# A helical minibinder against an Hpt domain

Our starting design was a 94-residue minibinder that laid its third, fourth and fifth helices against a largely helical face of an Hpt domain-containing protein from *Holdemania filiformis*.

Target sequence: MTVEQCYKQLGGDYADIIRRMRTDERVIKFLGMLLRDDSFCQLKTALENEDYETAFRASHTLKGVLLNLSLTSQARVISELTEVLRARQANEQIGPLFDQAEMAYRQLTAVIEDLLGKKEQS

Starting binder: MSEEEYREKLKEFARELFEAFMEAESKEEILEAFREIAEKYGFDEEFIKDLSIKISNMGQFGTKKDAVEWILFKILSYLNYPEVLIEVIEEEEQ

In silico complex, binder last:
Amino acid sequence: MTVEQCYKQLGGDYADIIRRMRTDERVIKFLGMLLRDDSFCQLKTALENEDYETAFRASHTLKGVLLNLSLTSQARVISELTEVLRARQANEQIGPLFDQAEMAYRQLTAVIEDLLGKKEQS
Amino acid sequence: MSEEEYREKLKEFARELFEAFMEAESKEEILEAFREIAEKYGFDEEFIKDLSIKISNMGQFGTKKDAVEWILFKILSYLNYPEVLIEVIEEEEQ
């Protein structure tokens, strides 16, 4: 899998990220850092603890990172959850929106992991 | 201030942060350096508090350089100029 194919599969903007990062190698490096970032884990744990302040901060951080990696479809999913969490209180929409965000994040992780393993298999 | 002048200011800001963060030996030193340098460059208290919270909540990962680059990526992304980090990285590699 190439970086361009990875972005196409995730609904991201490859032209935009390559304009900013200049090389595929640097994009790969920063995608690897995204996988090691704990914002999603913090979001999930915060919601389990009904800590809506921490949940908002974690979701807002993750949204910003995804936007600036030009992963626009992924950022849209988390953005909807972030807007509901902005109130920092319980809301019936949080559960369903988090389920959507978790599914999107698992897809994101799986595609990036496949990209990172491709160096040895292609 | 022109957009080019502002961008050059952000490049200087990012360069100074990179050097201070690479010298820091703890998260507390990173947070102190961030506040001091952000105040020097005229950033307001709301910016400093918000980014300090985001930095405080970051986990440890990779090499020190990787962690510093990721911190700077988050700061510069907050300012909507993440590409400035790439310019600083390329200069440091020369």

At the center, binder Trp70 and Phe73 covered a hydrophobic patch around target Met21, Phe30, Met33 and Val65, with binder Lys74 paired to target Asp37 alongside. On one flank, helix 3 met the target's Arg57 and His60; on the other, helix 5 met its Arg20, Arg22 and Arg26.

All structures and effects on binding here came from prediction, so they are plausible guesses rather than measurements. Each variant was built on, and compared with, the best design so far, which we'll call the reference.

## The center and the arginines beside helix 5

We began with E87D, at a helix 5 glutamate that only grazed target Arg22. The calculation was indifferent. The aspartate formed a salt bridge with that arginine, while binder Lys54 lost its hydrogen bond to target His60. A new ion pair at an exposed edge may be worth little.

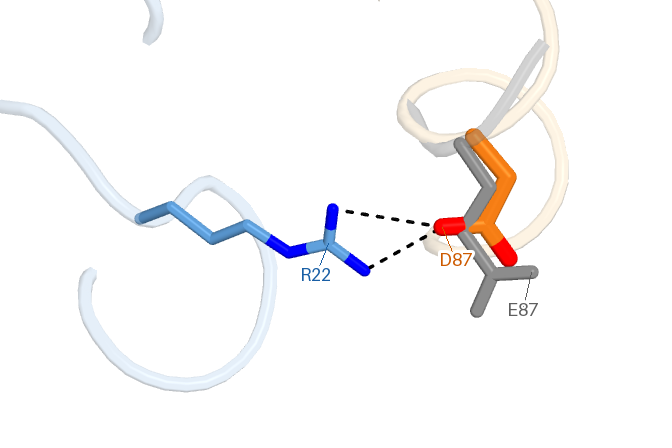
E87D beside target Arg22, with the old side chain gray, the new one orange and target residues blue, as in all the close-ups. The close-ups each come from a single predicted structure, whose polar contacts are dashed; some don't hold up in repeat predictions, and the text doesn't count them.

Next came M58N/G59Y/K74S/N80Q. Binder Met58 and Asn80 had been marginal, Gly59 had hydrogen-bonded through its backbone to target Asp38, and Lys74 had bridged to target Asp37 while lying across Thr61 and Val65. The result was a predicted loss. Tyr59 found no lasting partner, Asn58 and Gln80 stayed marginal, and Ser74 only brushed target Val65. Giving up lysine's charge and reach was a plausible cause, though not an isolated one.

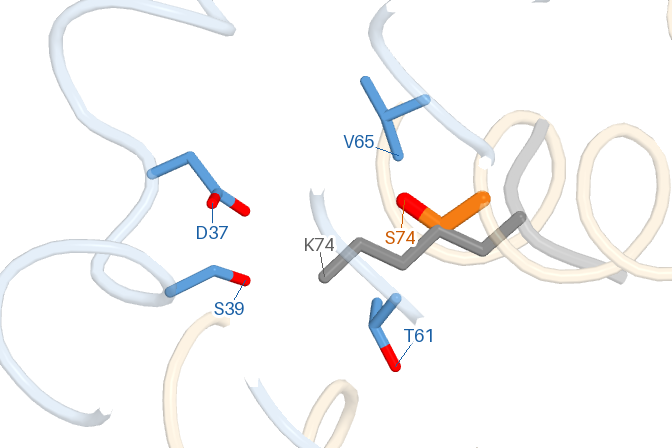
K74S with target Asp37, Ser39, Thr61 and Val65.

I53L/K54H/F73Y/K74E also replaced that lysine, along with the binder's Ile53 against target Arg57, Lys54 bonded to target His60, and Phe73 in the hydrophobic patch. It was strongly disfavored, and the binder shifted. Leu53 drew away from the arginine, His54 leaned on target Thr61, and Tyr73 and Glu74 both bonded to target Asn68. Target Asp37 lost its links to binder positions 70 and 74, perhaps repelled by the new acid.

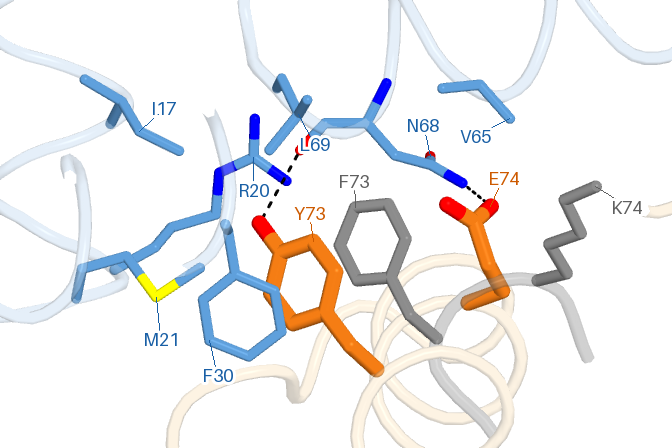
F73Y/K74E with target residues including Met21, Phe30, Val65 and Asn68.

E90Q neutralized a binder glutamate that bridged to target Arg22 and Arg26. This single change brought a predicted loss. Glutamine still rested against Arg26, but the salt bridges were gone. Since the two side chains are nearly the same size, charge was probably what mattered.

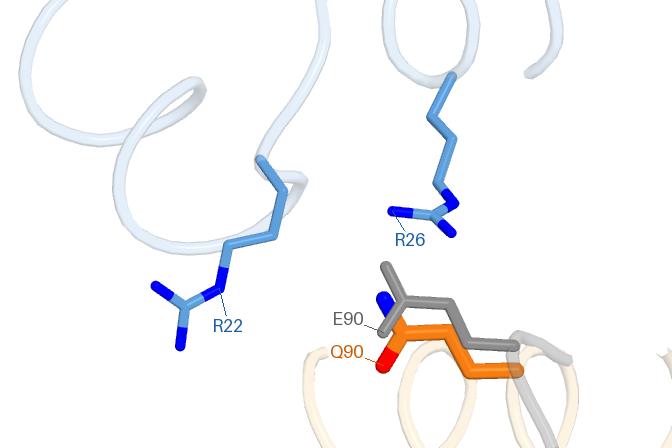
E90Q with target Arg22 and Arg26.

## The rim, from helix 3 to helix 5

In D50T/F61Q/D66N/P82G, binder Asp50 had paired with target Arg57, Phe61 and Asp66 had lain against target Met33, and Pro82 against target Arg20 and Asn68. The calculation gave a large gain, and this became the reference. Thr50 had no stable partner, Asn66 kept its contact, and Gln61 hydrogen-bonded to target Arg36 and the Met33 backbone. The Gly82 backbone bonded to target Asn68, as did binder Asn80, while Lys74 reached target Ser39. Removing the proline ring may have let the binder settle closer, but no one change could be credited.

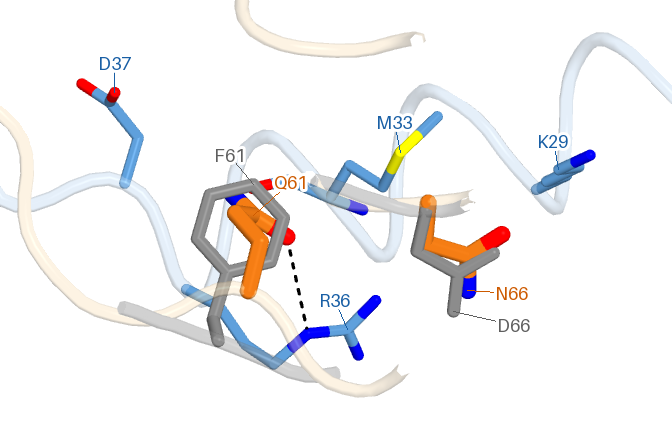
F61Q/D66N with target Lys29, Met33, Arg36 and Asp37.

E46D shortened a helix 3 glutamate that had no regular target contact. The prediction hardly moved. Aspartate was equally unengaged, which probably explained it, although binder Lys74 lost its bond to target Ser39.

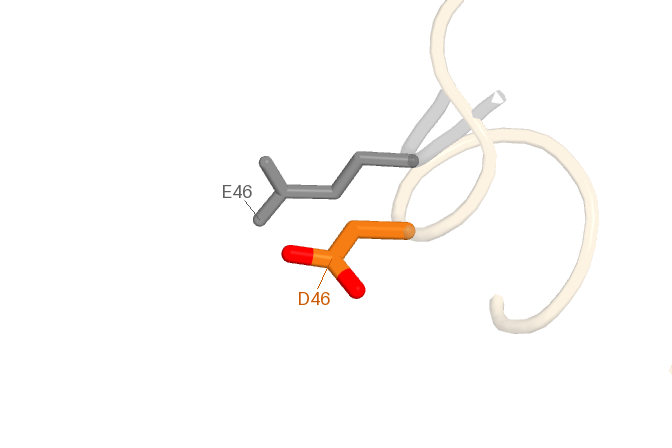
E46D, with no target residue near enough to draw.

With I53M, the binder side chain resting on target Arg57 became longer and more flexible. It was neither favored nor disfavored. Methionine rested there too, suggesting that either greasy shape could cover the arginine's stem.

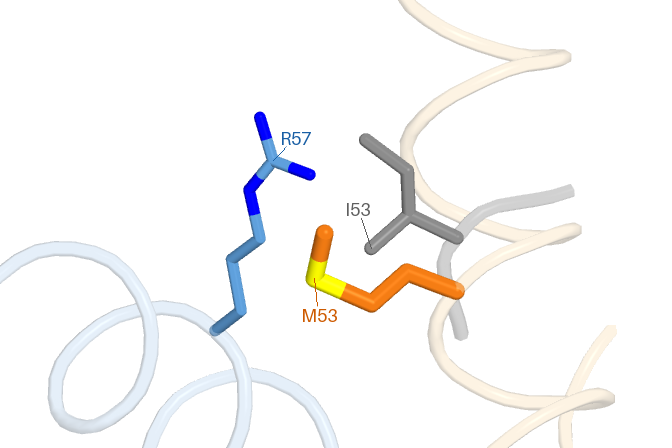
I53M with target Arg57.

Q61G removed the loop glutamine that bonded to target Met33 and Arg36. No gain or loss was predicted, and the reference stayed. Glycine made no lasting contact, and helix 3 rearranged its partners, with Glu46 reaching target Arg88 and Thr50 reaching target Arg57. The glutamine seemed dispensable, or else the rearrangement compensated.

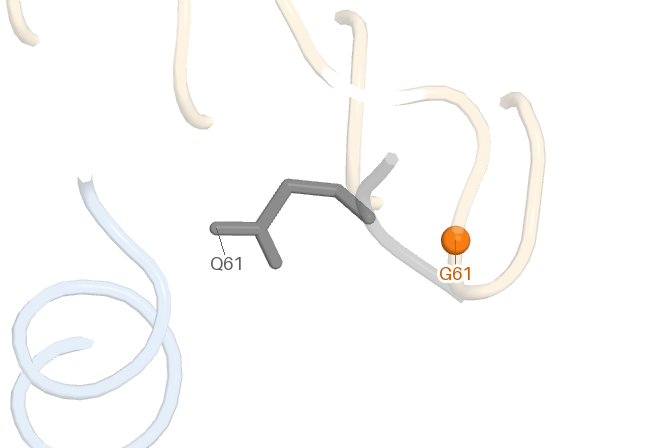
Q61G, with the old binder laid onto the new pose and no target residue near enough to draw.

G59A/N66M/I86M/E90A altered the binder's glycine at target Asp38, its asparagine at Met33, its isoleucine among Met21, Arg26 and Phe30, and its glutamate at Arg22 and Arg26. A large predicted loss followed. Both methionines found contacts, but Ala59 lost the backbone bond and Ala90 the salt bridges. Given E90Q, the missing charge likely contributed.

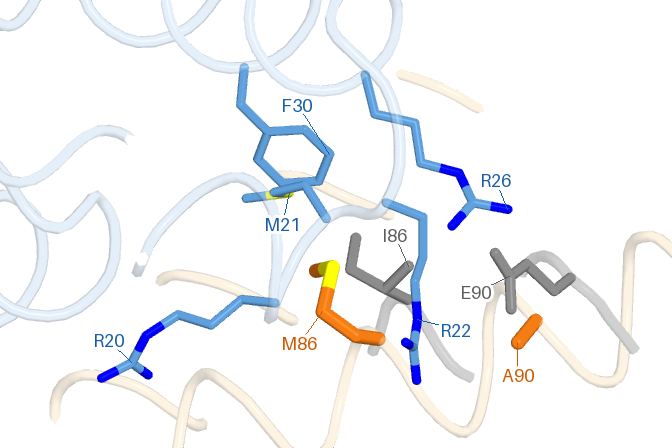
I86M/E90A with target residues including Met21, Arg22, Arg26 and Phe30.

K54Q replaced a binder lysine that hydrogen-bonded to target His60, Thr61 and the Arg57 backbone. The calculation favored it, and it became the reference. Glutamine bonded instead to target Ser39 and Gln42 and lay against Thr61. Binder Glu46 now bridged to target Arg57 and Arg88, although Asn57 and Gly59 lost their backbone bonds. A neutral amide, able to both donate and accept hydrogen bonds, probably suited this polar site beside an arginine better than another positive charge.

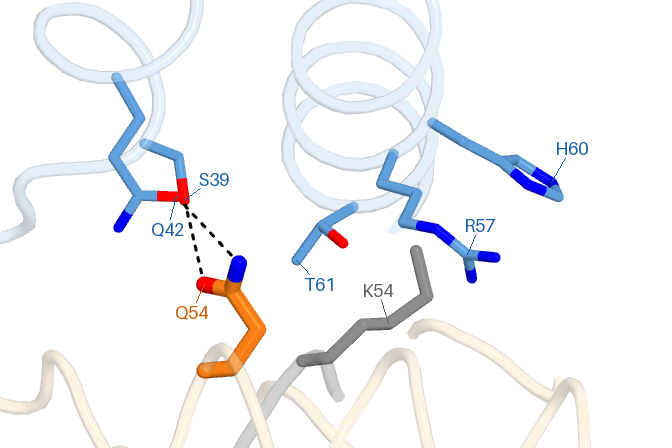
K54Q with target Ser39, Gln42, Arg57, His60 and Thr61.

E83D shortened the binder glutamate paired with target Arg19 and Arg20. It came out about level. Aspartate still touched Arg20 but formed no salt bridge, so these exposed pairings apparently counted for little.

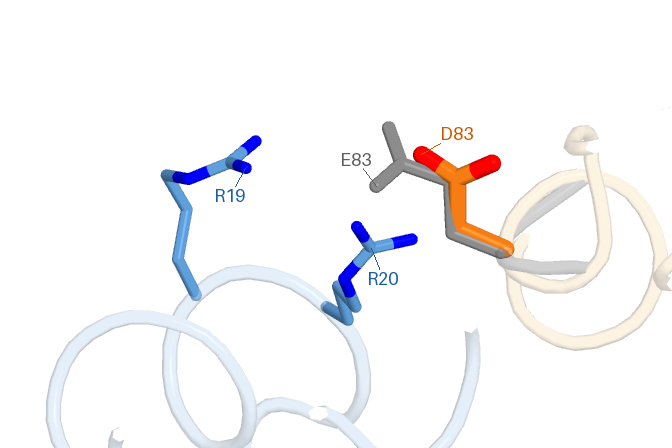
E83D with target Arg19 and Arg20.

## Helix 4 and its surroundings

E46Y/Q60L/S77Y/E93V replaced the binder's Glu46, paired with target Arg57 and Arg88; Gln60, skimming target Arg36; Ser77, tight against target Asn68; and Glu93, paired with target Arg26. The predicted loss was large. The binder could not be placed reliably, so there were no new contacts to interpret. Crowding by Tyr77 and the removal of acids were both possible causes.

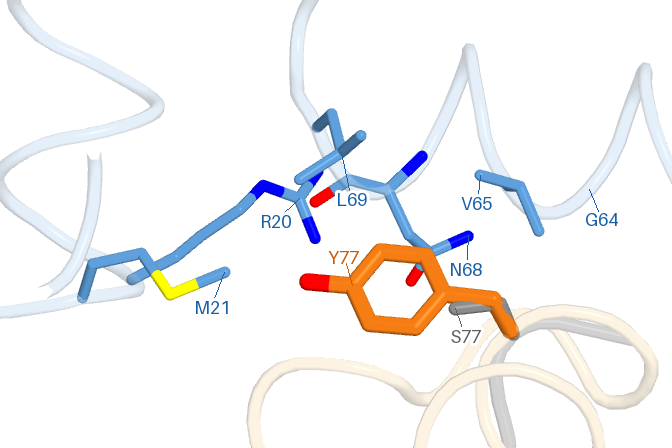
S77Y, laid onto the earlier design's pose, with target residues including Gly64, Val65 and Asn68.

S77A took just the hydroxyl from that same serine beside target Asn68. The calculation saw no real difference. Alanine kept both the close fit and the backbone hydrogen bond, suggesting that a small side chain was enough.

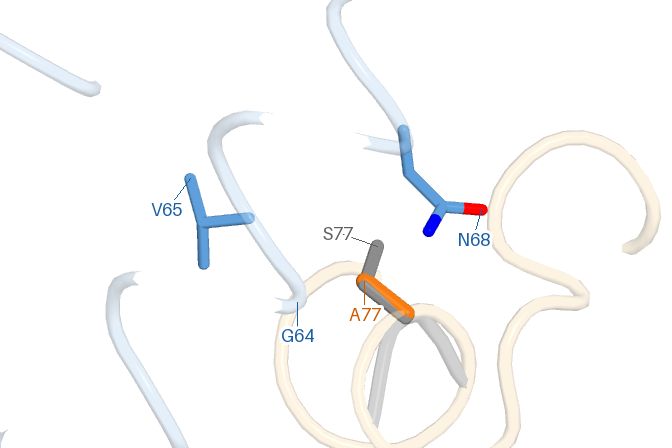
S77A with target Gly64, Val65 and Asn68.

K74I/L85Y/E87F/E90Y changed the binder's lysine at target Asp37 and Ser39, its leucine on Phe30, and its glutamates near Arg22. This variant was heavily disfavored. Ile74 touched only target Thr61, Tyr85 stayed on Phe30, Phe87 remained peripheral, and Tyr90 lay against Arg26 and Phe30. The added hydrophobic bulk apparently could not replace the salt bridges lost at positions 74 and 90.

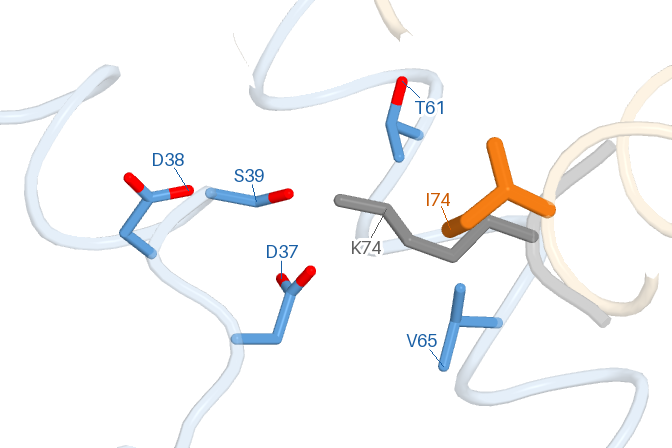
K74I with target Asp37, Asp38, Ser39, Thr61 and Val65.

In K49Q/T50E/Q61F/F73V, binder Lys49 and Thr50 had touched target Arg57, Gln61 had met target Met33 and Arg36, and Phe73 had spanned target Met21, Phe30, Asn68 and Leu69. Here the calculation returned a large loss. Gln49 disengaged, Glu50 paired with the arginine as Glu46 lost its bridges, and Phe61 kept the same neighbors without the hydrogen bond. Val73 reached only target Phe30, probably leaving the center underfilled.

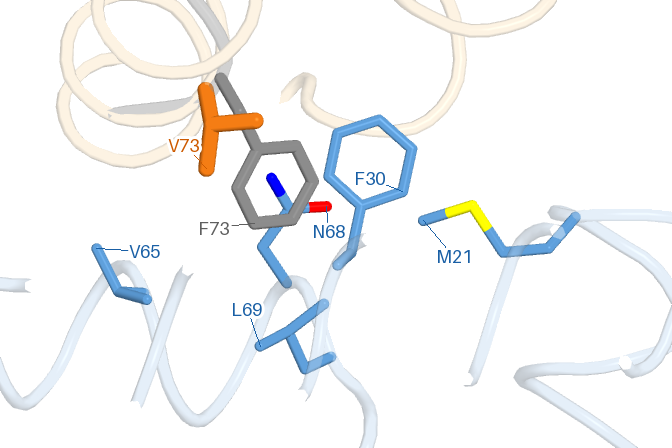
F73V with target Met21, Phe30, Val65, Asn68 and Leu69.

E69Q neutralized the binder glutamate paired with target Lys29. Predicted binding was essentially unchanged. Glutamine hydrogen-bonded to the same lysine, which seemed an adequate substitute.

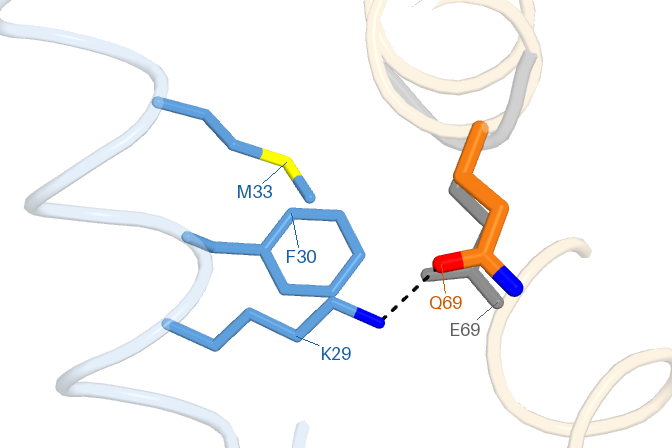
E69Q with target Lys29, Phe30 and Met33.

N57F/N66H/F73V/E83D changed the binder's asparagines against target Gln42 and Met33, its central phenylalanine, and its glutamate at target Arg19 and Arg20. It was strongly disfavored by the calculation. Phe57 and His66 kept their predecessors' neighbors, Asp83 made only glancing contacts, and Val73 again reached just target Phe30. With E83D harmless alone, the missing ring was the leading suspect, though it was never tested singly.

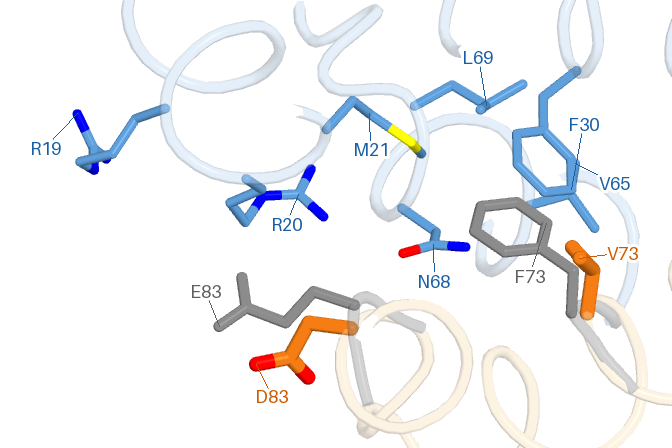
F73V/E83D with target residues including Arg19, Arg20, Met21 and Phe30.

## The interface as a whole

The best design carried D50T/K54Q/F61Q/D66N/P82G, a large predicted gain over the start, with a confidently modelled interface.

Final binder: MSEEEYREKLKEFARELFEAFMEAESKEEILEAFREIAEKYGFDEEFIKTLSIQISNMGQQGTKKNAVEWILFKILSYLNYGEVLIEVIEEEEQ

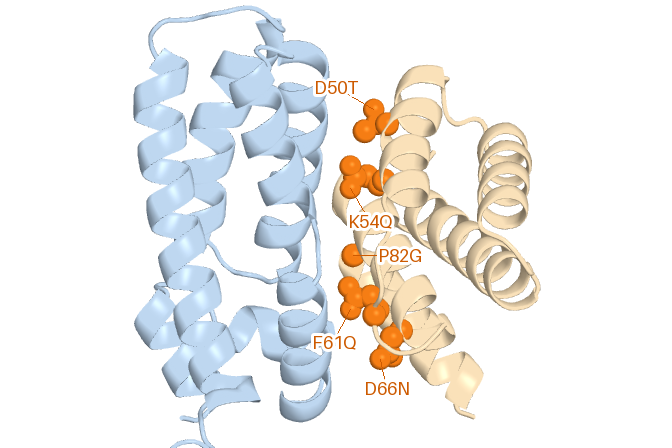
The final complex, with the target pale blue, the binder pale orange and side chains that differ from the start as orange spheres.

The predictions favored an aromatic center, with binder Trp70 and Phe73 covering the patch around target Phe30, supported by Leu85 and Ile86, and Lys74 reaching target Asp37. Trp70 was never varied, and the evidence for positions 73 and 74 came only from combined changes.

Single changes gave the clearest guidance: an acid at binder position 90 for target Arg22 and Arg26, and glutamine over lysine at 54 for target Ser39 and Gln42. Small residues at 77 and 82 appeared to suit a close backbone approach to target Asn68, while binder positions 46, 53, 61, 69, 83 and 87 each tolerated a substitution.

On these predictions, a designer should avoid neutralizing position 90, and be wary of shrinking 73, removing the positive charge at 74, crowding 77, or trading charged contacts for hydrophobic bulk.